# Fitting a helical minibinder to a DUF4440 protein

The starting design was an 83-residue helical minibinder set against a DUF4440 domain-containing protein from Burkholderiales. All structures and binding outcomes here were computed, not measured.

Target sequence: MKDPRALKATQALMTSADETEASFYDAMRHGDVDRVMACWAEDEEIACVSPGGPRTVGTVAVRAAFAATLVAGPVHITIEHVRRMETAVCAVHHVTEKVQAMTSEGLQTAFVIATNVYLRTPQGWRMVAHHASAGMPQDLPDISEPHSTLH

Starting binder: SDDDDEEAGLRLLGRAINGFLRNPKATKDAFVRENGVEPDTVPVIDAAVDAYLAAFPLFEKNRKFAKTQLVVLYPVYIRPLLQ

Folding the sequences together gives this model.
């Protein structure tokens, strides 16, 4: 019989800001508040601003805000056009988010611009800030242009 | 010039979209005052969005974009916080 402790499930160590970011948006797509909060640092100074929302500060308030958002179920959100500024211990990602929902006119997509900040901690990379607002027309990706170049 | 006017109009549109998302209660209250109905159903939300956007004539050519932003983002981010 294998020793369960020696086979401990892969620690959800987020070994890069990109892994933490992918996990955050995947958790949103599954409506899983516990998985969302696992991507965040536990700290009195973490902060989140969703589109149109107030700034929430600290783990308790940030969790409450995501719980409220996800009460109706998953948020169908993906990211594009990631611009990165990274050091060994801090990453800042400027992203465009695509949010899809069923409306009276069928499935529609809205665009949100966001800045996400991650710090490296002893437990891995963790989100410490998420700041988002509704995008403007110039924030929309042009489907006719290649997006292979980083800025 | 026309390019400067369009850029200014797009910035006003972005502020209007985000302004509606930040203060949807005032918009809903105005809608109820004018129409006597609660704007919590999809058709009523659409009408409230149209009335809100009508106050910004410079955005007429971007009406569909603005409406899409509001009808998708309001139920996802704002409506749950109001309950």

The binder's helix 4 lay across the target's strands and neighbouring loops, reaching from target Met136 and Pro137 to target Ser50, Pro51 and Gly52. Helix 1 sat alongside, touching target Gly52, Ala134 and Pro137. Each variant was made from the current lead, the best design up to that point, and compared with it.

## The target's strands and the stretch from Ala134 to Leu140

The first variant was Gln69Leu + Val72Leu, in helix 4. Binder Gln69 had rested on target Ala110 and hydrogen-bonded to the backbone of Phe111 and Gly135, while binder Val72 sat against target Val99, Gln108 and Ala110. Against the starting design, predicted binding was far worse, and no reliable bound arrangement emerged. Leucine cannot make glutamine's hydrogen bonds and is bulkier than valine, so either mutation could have been responsible.

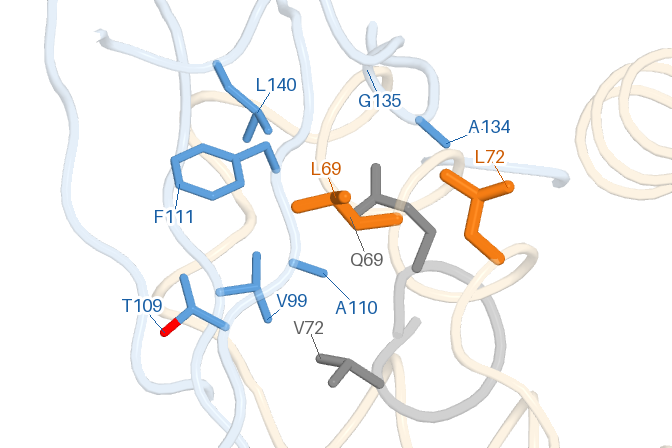
Gln69Leu + Val72Leu laid onto the earlier pose near target Val99, Ala110, Phe111 and Gly135, with old side chains gray, new ones orange and target residues blue. Here and below, any dashes link polar atoms that lie close in one sampled model; the text follows the consensus of the predictions, so the two can differ.

Gly36Asn + Phe65Tyr changed a binder loop glycine with no lasting target contact and a helix 4 ring that lay on target Met136, Pro137 and Leu140. The prediction called for greatly reduced binding, and the binder could not be placed with confidence. A hydroxyl may be unwelcome on that nonpolar patch, though the loop may also have needed glycine's flexibility.

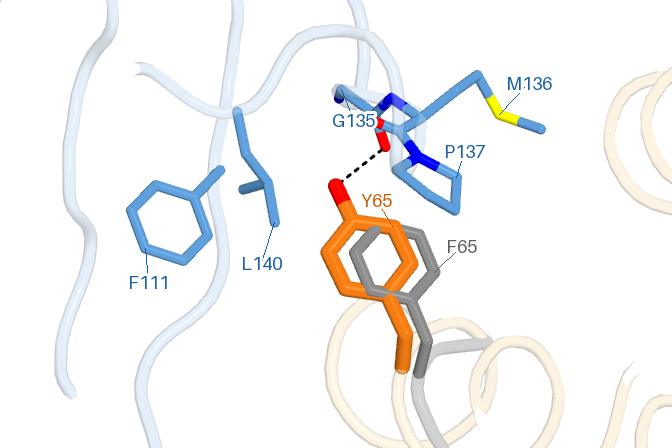
Phe65Tyr beside target Met136, Pro137 and Leu140.

Next came Asn18Gln + Val42Thr. Binder Asn18, in helix 1, had touched target Ala134 and hydrogen-bonded to its backbone, whereas binder Val42, in helix 3, had no consistent partner. Predicted affinity for the target worsened sharply, leaving the pose uncertain. The longer amide may have fitted poorly, or the more polar threonine may have unsettled helix 3.

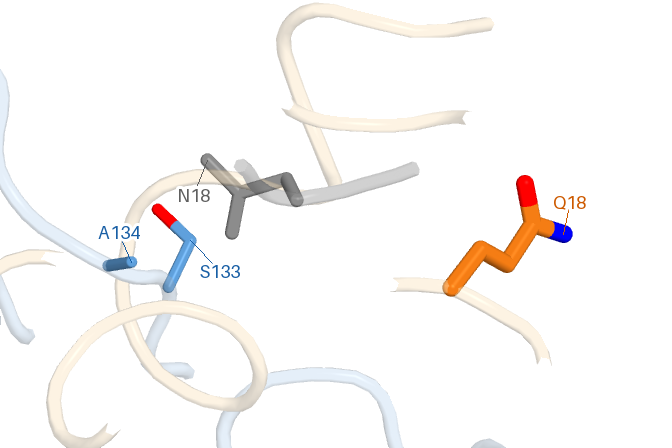
Asn18Gln laid onto the earlier pose, with target Ser133 and Ala134.

Arg11Ser + Gln69His replaced a helix 1 arginine that only grazed target Met136, along with the glutamine bonded to the target backbone. Carrying both, the binder was predicted to be severely impaired and had no dependable pose. Histidine probably cannot reproduce glutamine's reach and bonding geometry. Both variants lacking Gln69 fared badly, which suggested that it mattered, although neither isolated it.

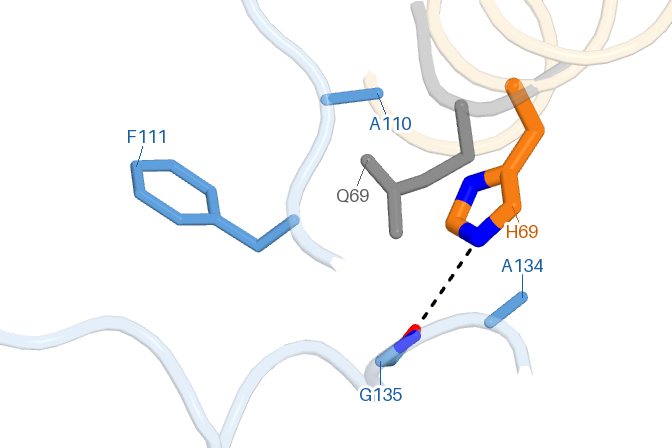
Gln69His with target Ala110, Phe111, Ala134 and Gly135.

## Around the target's Ser50 to Pro54 loop

Leu21His altered a helix 1 residue in light contact with target Pro51, Gly52 and Ala134. With histidine introduced, the computed verdict was a large impairment, and no convincing complex formed. Such faint contacts hardly explained the loss. Perhaps the leucine supported the binder's own packing, or a polar ring was costly to bury there.

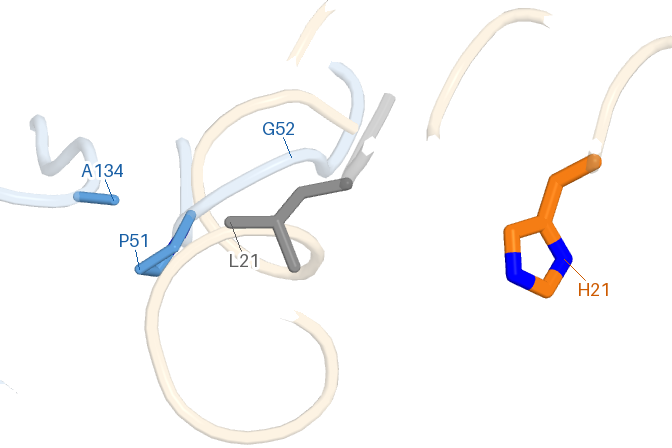
Leu21His laid onto the earlier pose, near target Pro51, Gly52 and Ala134.

Leu81Arg, near the end of helix 4, replaced a leucine that merely brushed target Ala68. Compared with the current lead, still the starting design, it was predicted to bind better and was carried forward. Binder Arg81 hydrogen-bonded to the backbone of target Gly52, while binder Thr68 lost its bond to target Gln108. Glycine leaves its backbone accessible, and a long hydrogen-bond donor probably exploited that as leucine could not.

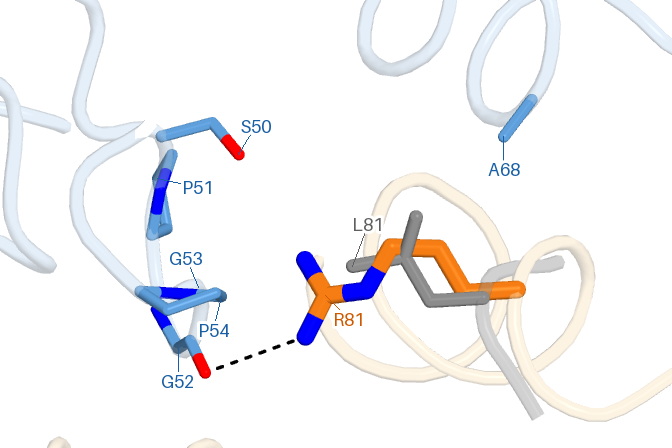
Leu81Arg with target Ala68 and the loop from Ser50 to Pro54.

Val76Thr + Tyr77Gln changed neighbours in helix 4. The valine had leaned on target Val75, and the tyrosine on target Ser50, Pro51 and Thr69. The predicted call was much weaker binding, without a trustworthy pose. Both mutations traded nonpolar packing surface for polar groups, a plausible cause that could not be assigned to either alone.

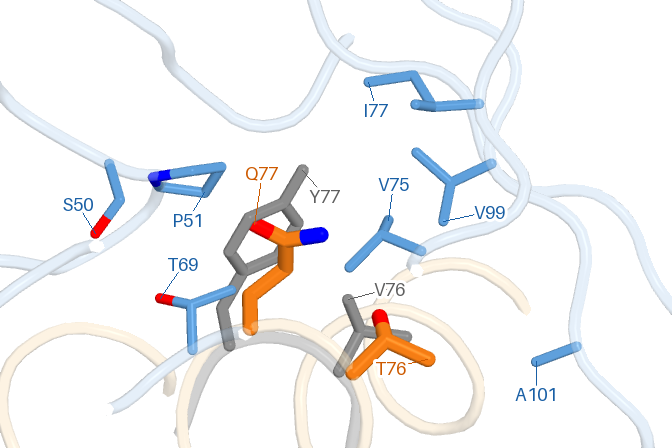
Val76Thr + Tyr77Gln among target Ser50, Pro51, Thr69 and Val75.

## The target's edge from Met102 to Ser104

Pro75Gln replaced a helix 4 proline that had no persistent contact with the target. Modelled affinity improved greatly, and this variant, which retained Arg81, became the current lead. Binder Gln75 hydrogen-bonded to the backbone of target Met102. Elsewhere, binder Ile17 met target Met136, binder Tyr77 took over from Leu73 against target Val99, and binder Asn18 let go of target Ala134. The gain may have come from the new bond, from relieving proline's strain on the helix, or from both.

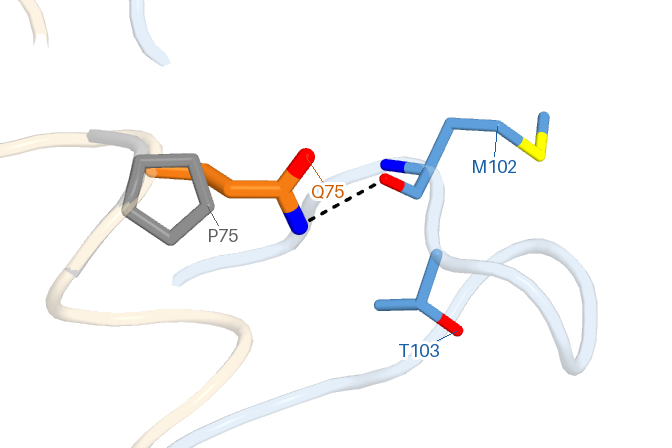
Pro75Gln beside target Met102 and Thr103.

Asp46Glu lengthened a helix 3 side chain that, in the current lead, sat against target Ser104 and hydrogen-bonded to it. With glutamate there, the binder was expected to bind far less well. Binder Glu46 scarcely reached the serine, and binder Leu13, Val42 and Thr68 lost their packing against target Pro137, Thr103 and Gln108, respectively. Since the charge was unchanged, side-chain length seemed to be what mattered.

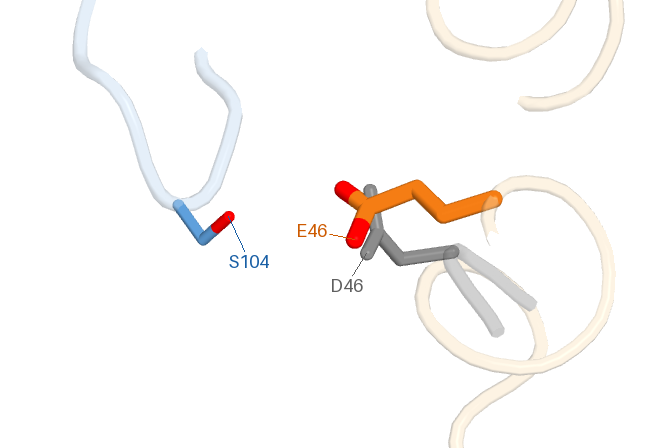
Asp46Glu at target Ser104, with the old binder laid onto the new pose.

## Along helix 4 and its flanks

Pro80Ala removed a helix 4 proline that rested on target Thr69. Once it was introduced, the predicted verdict was a major impairment. The alanine only skimmed target Ala68 and Val71, while binder Val42 parted from target Thr103 and binder Tyr77 from target Val99. In this sequence background, the proline may have helped to seat the end of the helix.

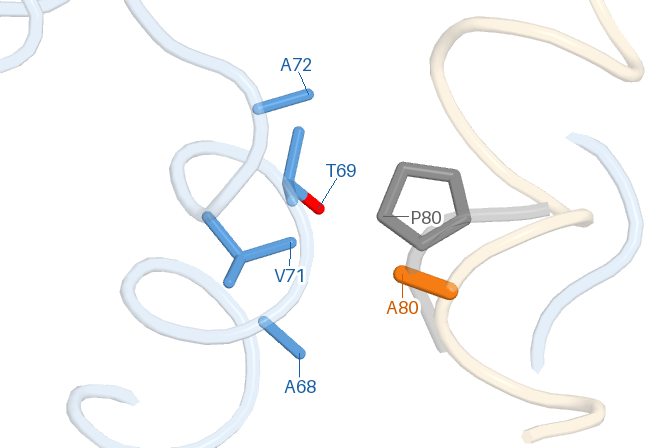
Pro80Ala with target Ala68, Thr69, Val71 and Ala72.

Asp46Asn + Phe65Trp altered both the binder's partner for target Ser104 and its ring on target Met136, Pro137 and Leu140. Relative to the current lead, computed binding was far worse. Binder Asn46 held no stable contact, and Trp65 covered target Gly135, Met136 and Pro137 but not Leu140. Binder Asn18 regained target Ala134, while binder Leu13, Ile17 and Val42 lost packing. The missing charge or the larger ring could each have disturbed the fit.

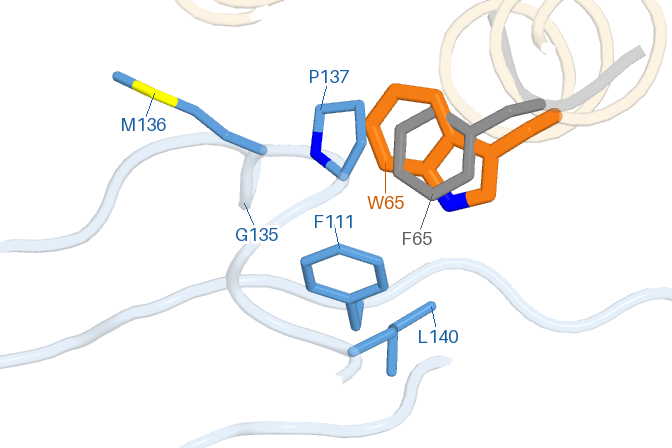
Phe65Trp near target Gly135, Met136, Pro137 and Leu140.

Tyr77Phe removed the hydroxyl from the binder ring lying against target Ser50, Pro51, Thr69 and Val99. The prediction was a steep drop in binding. The ring kept the same partners, so its own contacts did not explain the result. Farther away, binder Asn18 and Arg22 gained contacts while Leu13 and Val42 lost packing, hinting that the hydroxyl influenced how the whole binder sat.

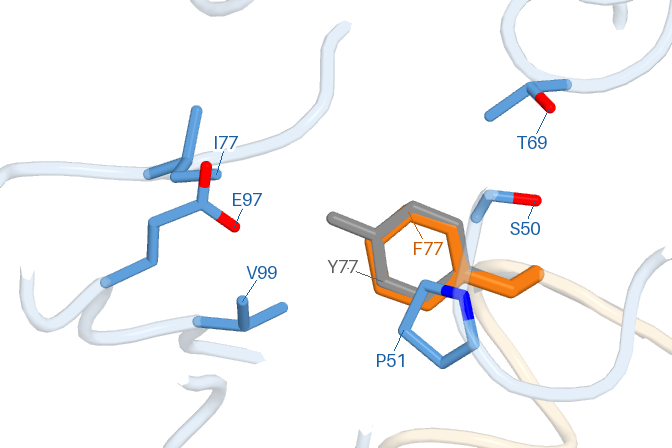
Tyr77Phe among target Ser50, Pro51, Thr69, Glu97 and Val99.

Val72Phe enlarged the binder residue nestled against target Val99, Gln108 and Ala110. Expected affinity fell heavily, and no pose could be assigned with confidence. Helix 4 probably ran too close to the strands here to accommodate a larger group, which also fitted the earlier variant containing Val72Leu.

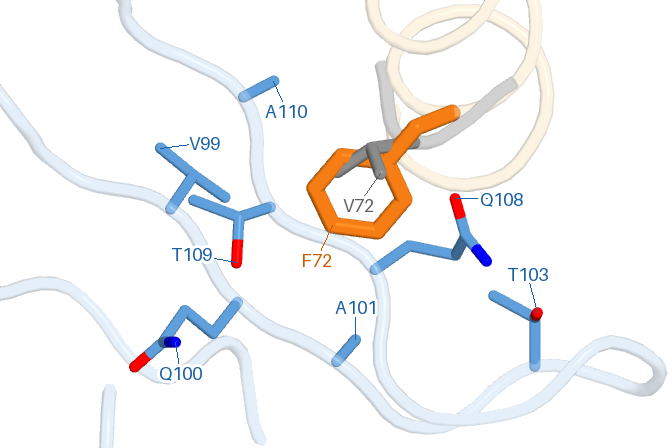
Val72Phe with target Val99, Ala101, Gln108 and Ala110.

Phe59Lys + Pro80Ala combined a mutation in a binder loop that had no regular target contact with removal of the proline on target Thr69. Carrying the pair, the binder improved in predicted binding and became the current lead. Lys59 found no steady partner either, and Ala80 again only skimmed target Ala68 and Val71. Binder Leu21 now packed against target Gly52, binder Phe65 reached target Ile143, and binder Leu73 exchanged target Val112 for Pro51.

Pro80Ala alone had done badly on the same lead, so Phe59Lys made the difference, although it was never tried by itself. No direct contact accounted for this. The lysine may have changed how the loop positioned helix 4.

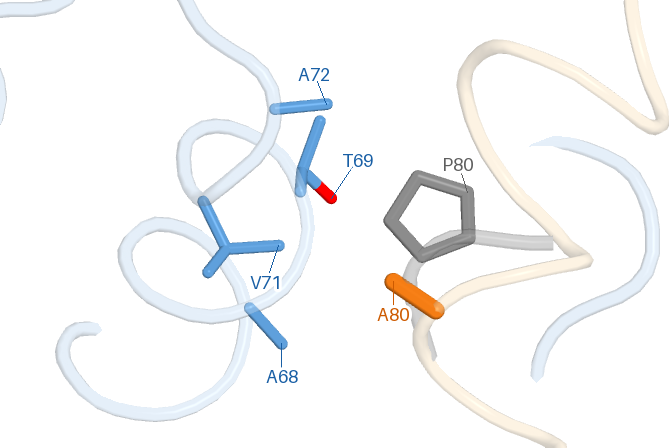
Pro80Ala in the paired variant, beside target Ala68, Thr69 and Val71.

Val72Phe + Gln75Ile replaced the binder valine now against target Val99, Ala101, Gln108 and Ala110, and the glutamine bonded to target Met102. With both introduced, the modelled verdict was a severe impairment. Binder Phe72 added target Gln100 to its neighbours, but Ile75 made no lasting contact. The pose shifted, and binder Val42 and Asp46 lost their hold on the target's Thr103 and Ser104 loop. Val72Phe alone had been damaging in the previous lead, so its bulk may have sufficed, with the lost backbone bond a possible further cost.

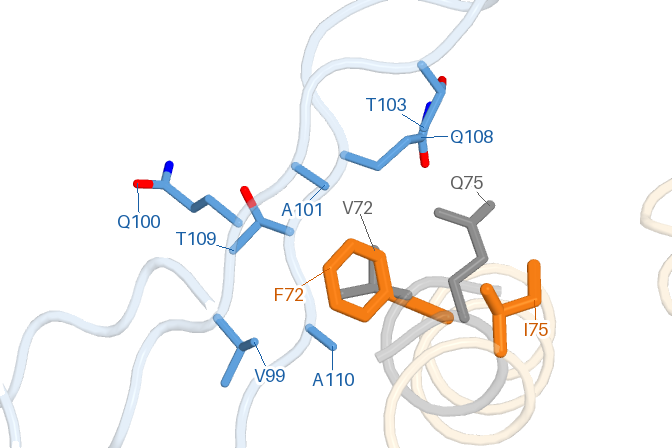
Val72Phe + Gln75Ile near target Val99, Gln100, Ala101, Thr103 and Gln108.

Tyr77Phe was then tried on the updated lead, where the tyrosine still touched target Ser50, Pro51, Thr69 and Val99. Against that lead, predicted binding was far worse, this time with no reliable pose. The hydroxyl thus appeared important in both backgrounds, although no hydrogen-bond partner was identified for it.

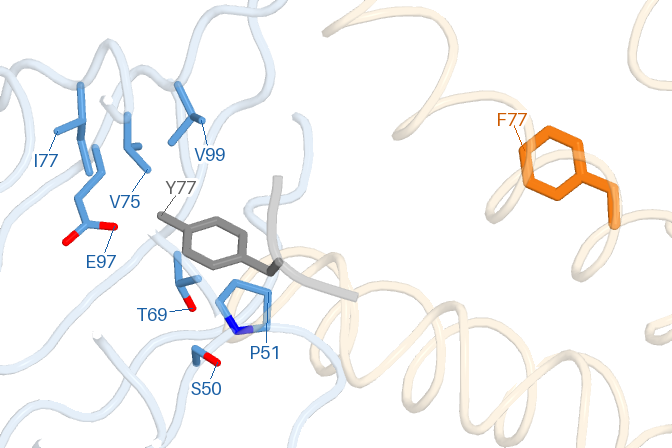
Tyr77Phe laid onto the earlier pose, with target Ser50, Pro51, Thr69, Glu97 and Val99.

## The interface as a whole

The best design carried Phe59Lys + Pro75Gln + Pro80Ala + Leu81Arg. It was predicted to bind far better than the starting design, with a confidently modelled interface.

Final binder: SDDDDEEAGLRLLGRAINGFLRNPKATKDAFVRENGVEPDTVPVIDAAVDAYLAAFPLKEKNRKFAKTQLVVLYQVYIRARLQ

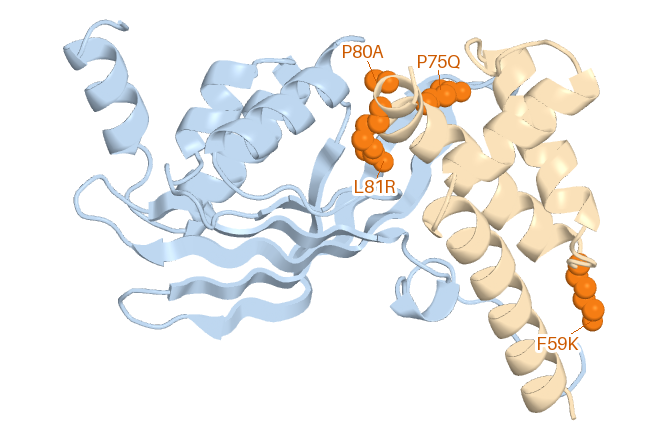
The final complex, with the target pale blue, the binder pale orange and side chains that differ from the start as orange spheres.

The predictions favored a binder whose helix 4 carried the interface through closely sized side chains: phenylalanine at 65 on the target's nonpolar Met136 to Ile143 patch, a compact valine at 72 against the strands, aliphatic residues at 73 and 76, and tyrosine at 77 beside target Pro51. Binder Leu10, Leu13, Ile17 and Leu21 added nonpolar support from helix 1.

Around that packing, they favored polar side chains able to reach the target's backbone: binder Gln69 to target Phe111 and Gly135, Gln75 to target Met102, and Arg81 to target Gly52. At the edges, the short binder Asp46 suited target Ser104, and binder Lys61, which was never varied, formed a salt bridge with target Glu145.

They disfavored a bulky ring at binder position 72, histidine at 21, a longer acid at 46 and loss of the hydroxyl at 77. Replacing Phe65 or Gln69 also looked risky, though that evidence came only from paired mutations. Alanine at 80 was favored only together with lysine at 59, so a mutation was best judged in the sequence that would carry it.